The target is protein-L-isoaspartate(D-aspartate) O-methyltransferase from leotiomyceta.

Target sequence: MHARAVELLLPYLLPMAEDDRSSEDAVKTVGVNGRPRRVLDIGSGSGFLVHVFAELVGDKSRVVGLDHLTELRNLGEANMRKFDEGVRFLESGRVQFHQGDGRDGWDAVDTMTGSDHGWDVIHVGAGAIRLHEELVRQLRCPGRLFIPLAEEERWSSVQYIWTVDKDENGCICKTKHSLAEFVWLMNAPTEPVVYSQEGDV

Starting minibinder sequence: NNISKSEYVSLLSQLISKLESIDFDEFSSEDEVKEKATEIAEDFLDENDVYGEDAEEMMRDFVKIVVLMWKYLN

This is the structural model for those sequences.
């Protein structure tokens, strides 16, 4: 699952060059204006994906790991400190770990000015029963949300990966991907319903 | 020659998908992991005719990710 997350999020993580002039095929590039990336990892756990994202996004970008368990938030930071570059990411502010529930995303108030706030990438590392609207609202234009969603009529242990794309105009496109055979991590009893509040329609 | 940035992202995504074929339990050292990751990347780059600076950068990105994954598993 981690490889699939990196694969699907890569177009939004890499600091792709600015450019392009010819407007004809310019549409193919995503995340191209050279803007620093802002990446949110909800359910950051061991910190592995936060570390990978930090390596990919470039030096002006920001990656935030969010976990609702303080123990896991602390673990992610401690693991990153085992690496020389990890210490530099933490000291420079490229990486931050915070405790929080994640259902309402993370308020990036320190960068909130005009229409330029929000996240290029939101990765949800724990299965959810529903797509929370606040996560989609917090996507930048363009931006991508990666979220495993439980199959409504199936066992909660079966989840499909979805991506939710917000394009340059703010239009939303949801895509269902096939989940590879998912071996339940013996420790994950489906954190059930943690994110399945009321909702919306 | 040089590939476009959009082509770079597409190819690196395909290369990253090969992480699923790696059995991290069979390695006992970082050097073994690097050797395996390098082998996978070299075969991929050769199959897709990627060479030069783009190939070197893609190799570094992939190997770094593979090594990180192994280190976090240990």
């Amino acid at each position: 699952m981690h490889a699939r997350a990196v694969e699907l999020l890569l177009p939004y993580l890499l600091p792709m060059a600015e450019d392009d002039r010819s407007s004809e095929d310019a549409v193919k590039t995503v995340g191209v204006n050279g803007r620093p990336r802002r990446v949110l990892d909800i359910g950051s756990g061991s910190g592995f994906l936060v570390h990978v994202f930090a390596e990919l996004v470039g030096d002006k970008s920001r990656v935030v790991g969010l976990d609702h368990l303080t123990e896991l938030r602390n673990l992610g930071e401690a693991n990153m400190r085992k690496f020389d570059e990890g210490v530099r990411f933490l000291e420079s502010g490229r990486v931050q770990f915070h405790q929080g529930d994640g259902r309402d995303g993370w308020d990036a108030v320190d960068t909130m000015t005009g229409s330029d706030h929000g996240w290029d990438v939101i990765h949800v590392g724990a299965g959810a029963i529903r797509l929370h609207e606040e996560l989609v609202r917090q996507l930048r234009c363009p931006g991508r949300l990666f979220i495993p969603l439980a199959e409504e009529e199936r066992w909660s242990s079966v989840q499909y990966i979805w991506t939710v794309d917000k394009d340059e105009n703010g239009c939303i496109c949801k895509t269902k991907h096939s989940l590879a055979e998912f071996v339940w991590l013996m420790n994950a009893p489906t954190e059930p319903v943690v994110y399945s509040q009321e909702g919306d329609v | 020659n040089n590939i476009s940035k959009s082509e770079y992202v597409s190819l690196l995504s395909q290369l990253i998908s090969k992480l699923e074929s790696i059995d991290f339990d069979e390695f006992s050292s970082e050097d073994e992991v690097k050797e395996k990751a390098t082998e996978i990347a070299e075969d991929f780059l050769d199959e897709n005719d990627v060479y030069g600076e783009d190939a070197e950068e893609m190799m570094r990105d992939f190997v770094k990710i593979v090594v990180l994954m192994w280190k976090y598993l240990n």

All structures and binding effects described here are computed predictions, not measurements.

## Candidate 1: S13Q+L73M

Problem: What does S13Q+L73M do to the starting binder?

Solution: The pair is predicted to stabilize the complex and becomes the working design. In binder helix 1, Q13 keeps serine's hydrogen bond to the backbone of target E7, and its longer side chain also reaches target L10. Position 73, in helix 3, makes no steady contact before or after. The extra reach is a plausible cause, although the binder also shifts and neither mutation is tested alone.

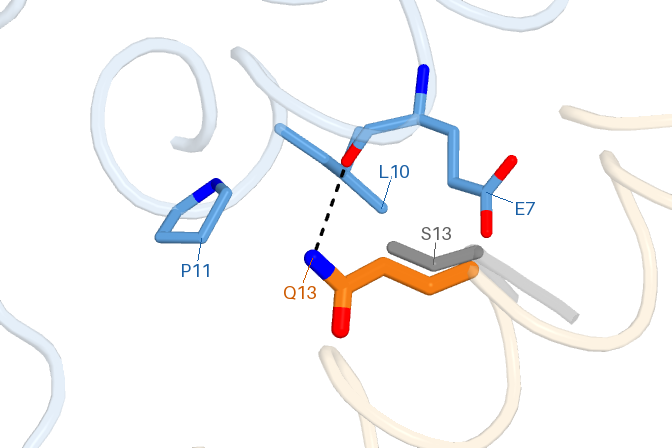
S13Q near target E7, L10 and P11, with the old side chain gray, the new one orange and target residues blue. The close-ups each come from a single predicted structure, whose polar contacts are dashed; only those that persist from model to model count as bonds in the text.

## Candidate 2: K5M+L19F

Problem: How does helix 1 respond to K5M+L19F?

Solution: Predicted binding is about the same, so the working design stands. Binder K5 touches target M16 and A17, hydrogen-bonds to the A17 backbone and forms a salt bridge with target D19. Methionine trades all this for nonpolar contact with target L14. F19 meets target A3, as leucine does. The binder moves and its E57 gains a salt bridge to target R21, so losses and gains may cancel.

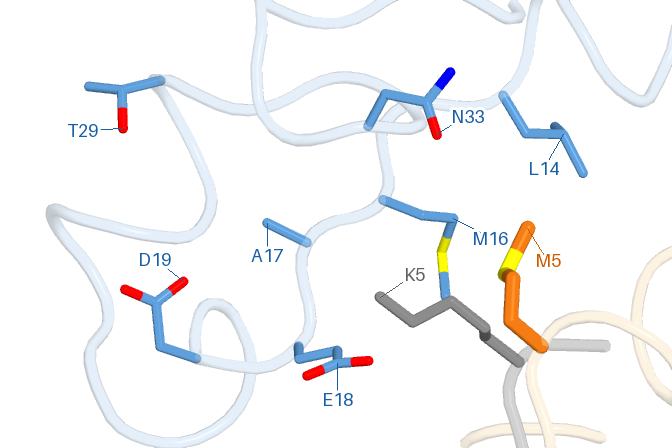
K5M with target L14, M16, A17 and D19.

## Candidate 3: S4Y+S6K

Problem: Does S4Y+S6K, near the binder's N-terminus, make a difference?

Solution: The score hardly moves, and neither mutation is kept. In a shifted pose, the binder's loop residue Y4 only grazes target M16, A17 and E18, while K6 loses serine's faint contact with target D25 and T29. Both positions seem too peripheral for larger side chains to help.

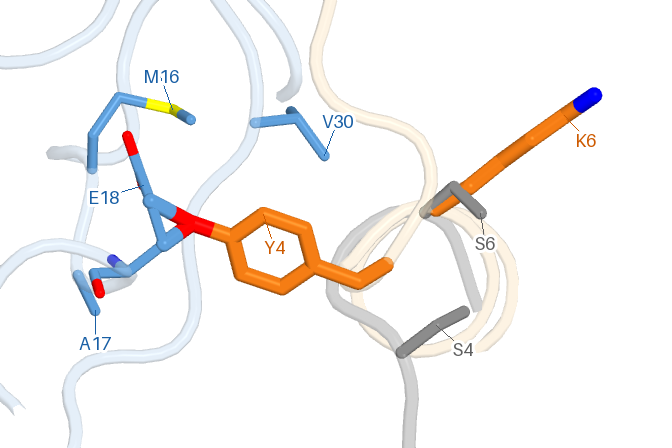
S4Y+S6K near target M16, A17, E18 and V30, with the old binder laid onto the new pose.

## Candidate 4: K5V+L68G

Problem: What happens with K5V+L68G, in helices 1 and 3?

Solution: Predicted binding is far weaker, and the pair is dropped. Binder L68 rests against target H51, V52 and F83, whereas glycine merely brushes F48 and V52. V5 touches target M16 and E18 without lysine's polar bonds, and the binder shifts. Since candidate 2 tolerates losing those bonds, L68G is the likelier cause: glycine removes a hydrophobic anchor and tends to loosen helices.

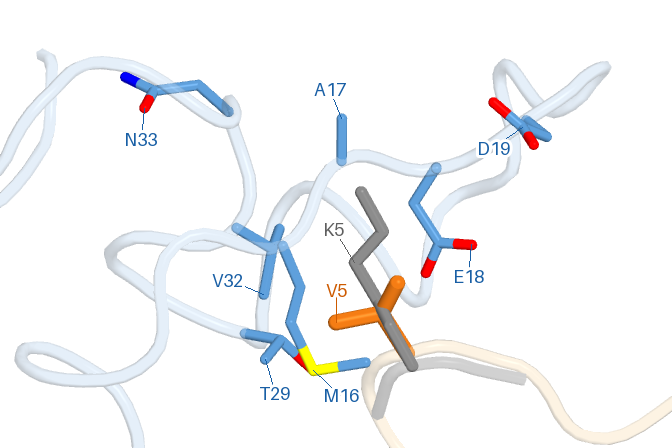
K5V with target M16, A17, E18 and D19.

## Candidate 5: S6R+K71A

Problem: How does the binder fare with S6R+K71A?

Solution: The complex is predicted to be about as stable, and the working design stays. Binder R6, like the earlier lysine, finds no steady partner. In helix 3, A71 still touches target F83, suggesting that this contact needs neither lysine's length nor its charge.

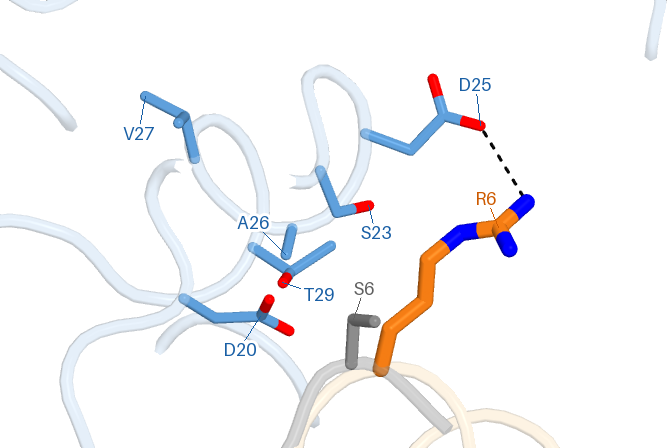
S6R with target D20, D25 and T29.

## Candidate 6: K5L+L19D+Y72A

Problem: What is the effect of K5L+L19D+Y72A?

Solution: This candidate is far inferior by the score and is discarded. It cannot be placed reliably on the target, so only the old contacts offer clues. Binder Y72, in helix 3, nestles among target S46, G47, F48, H51, N79 and F83 and hydrogen-bonds to H51, which alanine cannot reproduce. L19D also puts a charge where leucine meets target A3, and K5L removes lysine's polar bonds. Losing the tyrosine probably matters, but the three effects cannot be separated.

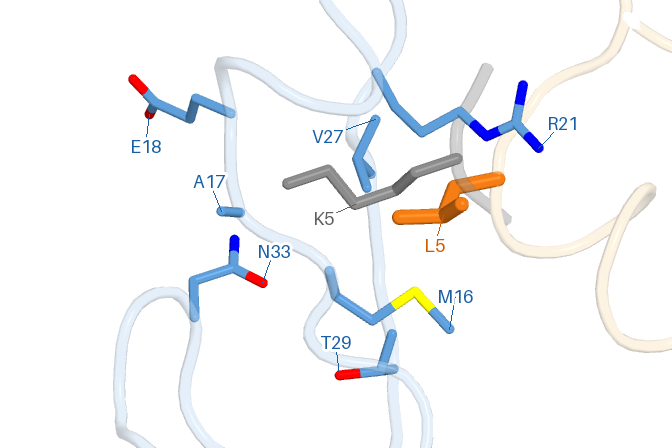
K5L with target M16, A17 and E18.

## Candidate 7: E7K+I65V+Y72L

Problem: Where does E7K+I65V+Y72L leave the binder?

Solution: These mutations are predicted to destabilize the complex greatly and are not kept. Binder L72 reaches only target F48 and N79, with no hydrogen bond to H51. V65 retains the contact with target V52, K7 skims target D25, and binder Y8 loses target L14. Both replacements of Y72 accompany large setbacks, suggesting that the site favors a broad ring with a polar tip, though neither is tested alone.

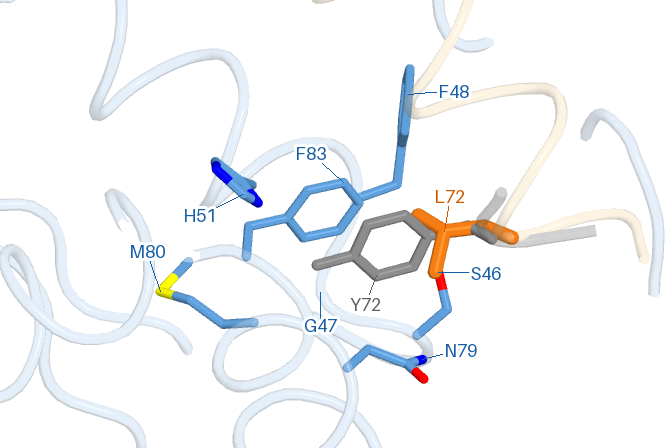
Y72L with target S46, G47, F48, H51, N79 and F83.

## Candidate 8: S17P+L68K

Problem: What follows from S17P+L68K?

Solution: Predicted binding is weaker, so the working design is unchanged. Binder K68 hydrogen-bonds to target H51 and forms salt bridges with target E55 and E85, but gives up V52 and F83. As the binder shifts, its K64 loses the salt bridge to E55 and its E20 nears the like-charged target E181. P17 touches target E7 but may strain helix 1. The new polar bonds apparently cannot offset these costs.

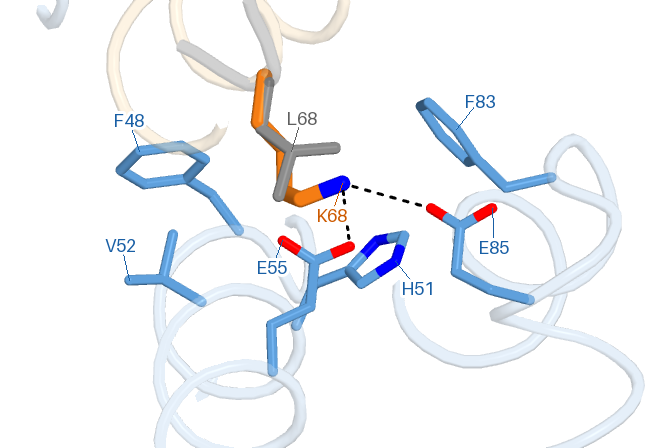
L68K with target F48, H51, V52, E55, F83 and E85.

## Candidate 9: K5P+F24Y+E53K

Problem: What does K5P+F24Y+E53K bring?

Solution: The trio is superior by the score and becomes the working design. Binder P5 exchanges lysine's contacts for one with target V30, and proline generally fits better at the start of a helix than in its middle. K53, in helix 3, now touches target D20, whose negative charge should suit lysine more than glutamate. Loop residue Y24 stays off the interface. Binder V9 also gains target V30, and binder E20 gains target A3. No single mutation can be given the credit.

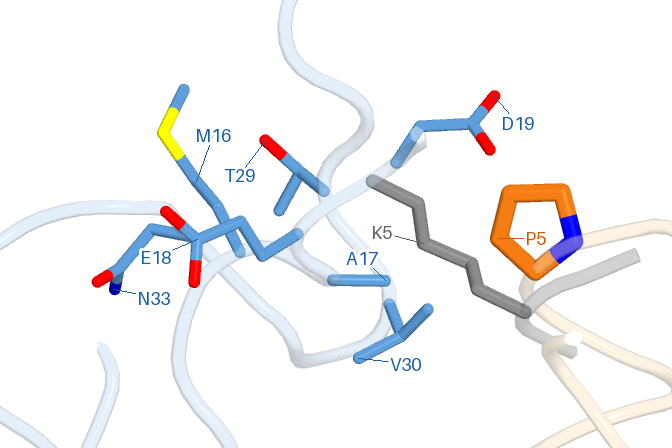
K5P with target M16, A17, D19 and V30.

## Candidate 10: S4T+Y8F+V9I

Problem: How do three conservative mutations, S4T+Y8F+V9I, play out?

Solution: Predicted binding is much weaker, and all three are set aside. Binder F8 loses tyrosine's contacts with target L14 and V30. I9 keeps target P11 but swaps V30 for L10, while T4 remains uninvolved. The binder repositions, with its L68 losing target F48 and its Y72 losing target S46. The setback may therefore reflect a change in how both helices sit.

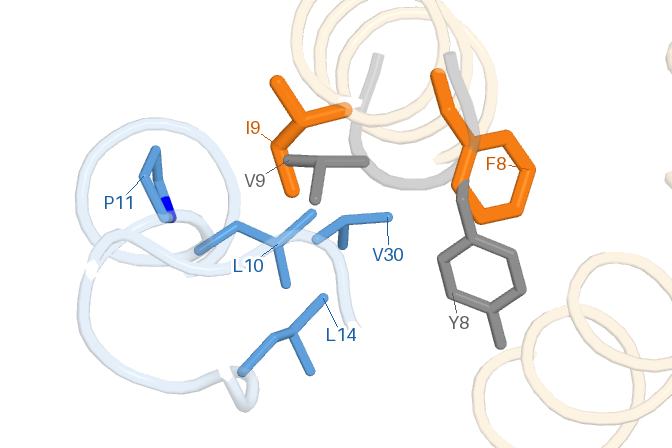
V9I and Y8F with target L10, P11, L14 and V30.

## Candidate 11: Y8F+M69A

Problem: What happens when Y8F comes in the pair Y8F+M69A?

Solution: Predicted stability is essentially unchanged, and the working design remains. Binder F8 holds target L14 this time, although both it and P5 lose target V30. In helix 3, A69 still touches target F48. Removing the hydroxyl at position 8 seems insufficient to explain candidate 10.

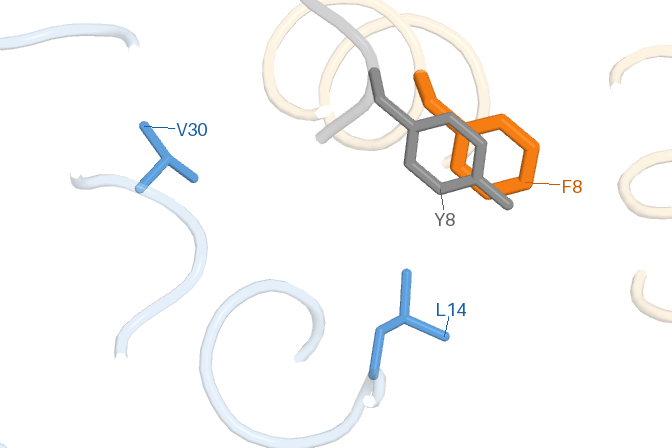
Y8F with target L14 and V30.

## Candidate 12: E20N+M69A

Problem: Does E20N+M69A alter predicted binding?

Solution: It comes out about level, and the pair is not adopted. Binder E20, in helix 1, touches target A3 but lies near the negative target E7 and E181. Asparagine removes that like-charge pairing while loosening the A3 contact, perhaps an even trade. Binder A69 again keeps target F48.

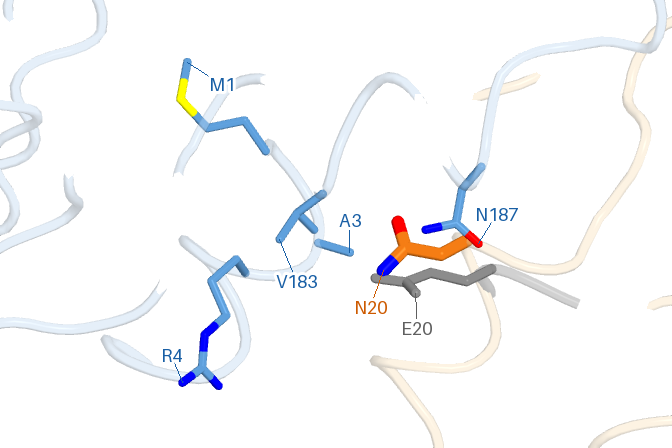
E20N with target M1, A3 and R4.

## Candidate 13: V9I+E20N

Problem: What about V9I+E20N, both in helix 1?

Solution: The score shows no real difference, so the working design holds. Binder I9 keeps target P11 and V30 and adds L14, while N20 again only grazes target A3. This nonpolar patch seems to accommodate an extra methyl group without rewarding it.

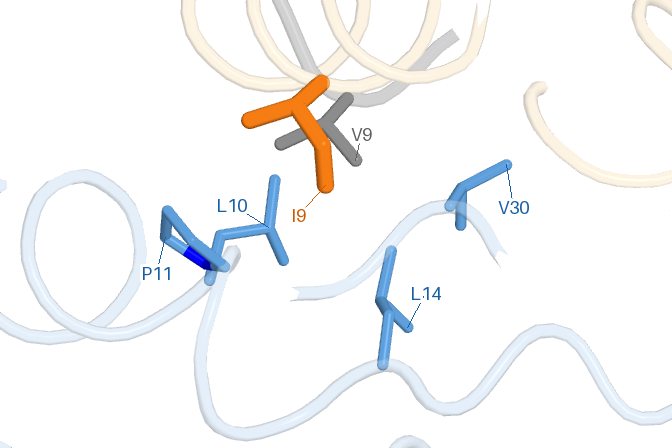
V9I with target L10, P11, L14 and V30.

## Candidate 14: S4T+M69A

Problem: How does S4T+M69A compare with the working design?

Solution: The two tie in predicted binding, and nothing is carried forward. Binder T4 has no steady partner, and A69 still meets target F48. With every M69A candidate roughly neutral, methionine's length looks dispensable.

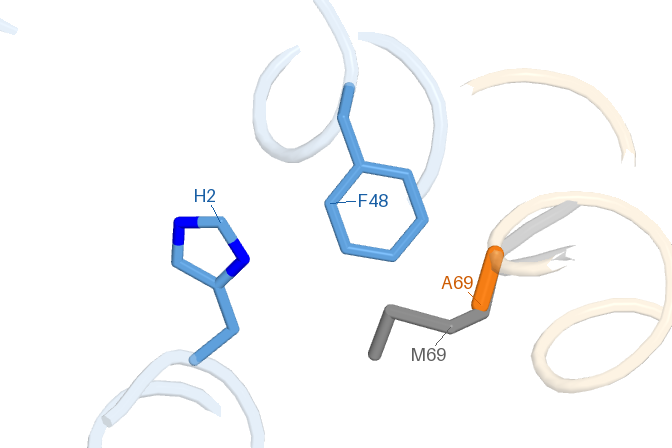
M69A with target H2 and F48.

## Candidate 15: Y8F+E35A+K64I

Problem: What does Y8F+E35A+K64I, spanning all three helices, do?

Solution: It leaves predicted stability much as it is and is not kept. Binder I64 touches target E55 but cannot form lysine's salt bridge, which therefore appears nonessential. F8 retains target L14 without V30, and position 35, in helix 2, stays away from the target. Binder E20 loses target A3.

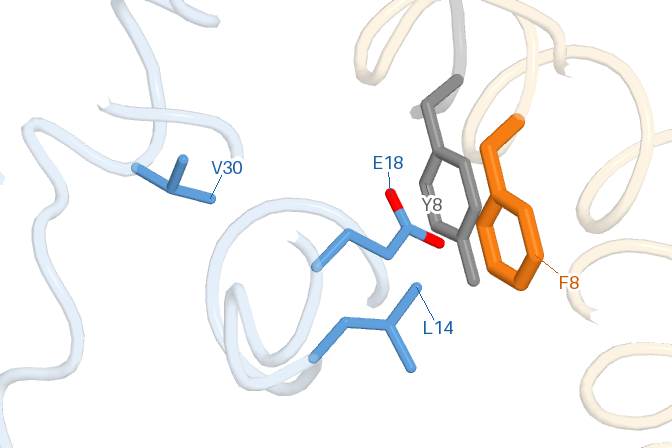
Y8F with target L14, E18 and V30.

## Candidate 16: V9I+D46A

Problem: What comes of V9I+D46A?

Solution: Predicted binding is neither clearly stronger nor weaker, so the working design stays. Binder I9 spreads across target L10, P11, L14 and V30, while binder I65 loses target L56. Position 46, in helix 2, makes no steady contact either way. Each mutation from candidate 10 is tolerated in other company, so that setback may stem from their combination.

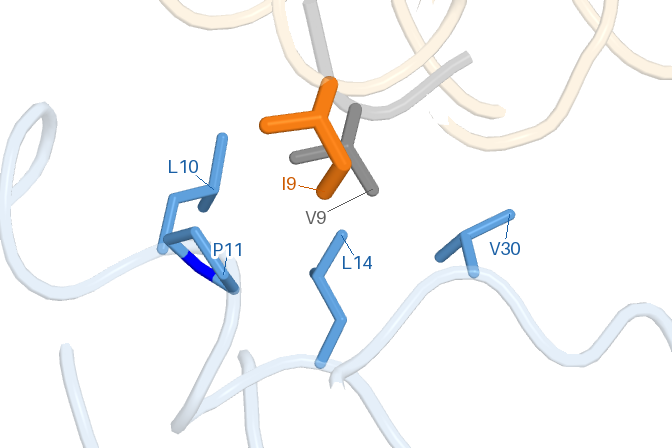
V9I with target L10, P11, L14 and V30.

## What the target wants

The best design overall is candidate 9, which carries K5P+S13Q+F24Y+E53K+L73M. It is superior to the starting binder by the score, and its interface is predicted with confidence.

Final sequence: NNISPSEYVSLLQQLISKLESIDYDEFSSEDEVKEKATEIAEDFLDENDVYGKDAEEMMRDFVKIVVLMWKYMN

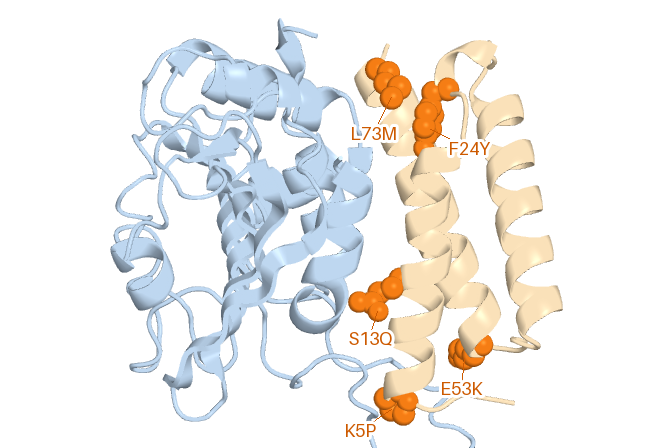
The whole final complex, with the target pale blue, the binder pale orange and side chains that differ from the start as orange spheres.

On binder helix 3, the predictions favor a tyrosine at position 72, lying among target S46, G47, F48, N79 and F83 and hydrogen-bonding to H51. Beside it, they favor a hydrophobic leucine at 68 against target F48, H51, V52 and F83. Binder I65 extends this face to target V52 and L56. Positions 69 and 71 tolerate alanine, and 64 can do without its charge. Lysine at 53, near target D20, belongs to an improved combination.

On helix 1, the favored face is mostly nonpolar: binder P5, an aromatic ring at 8 and valine or isoleucine at 9 cover target P11, L14 and V30. Binder L12, I16 and L19 continue along target L10, V6 and A3, although 12 and 16 are never varied. Glutamine at 13 combines a hydrogen bond to the target E7 backbone with contact to L10.

The predictions argue against shrinking binder Y72, placing glycine or lysine at 68, and possibly putting proline midway along helix 1, all on evidence from combined mutations. They also caution against changing positions 4, 8 and 9 together, and show no gain from the mutations tried at peripheral positions 4, 6, 35 and 46.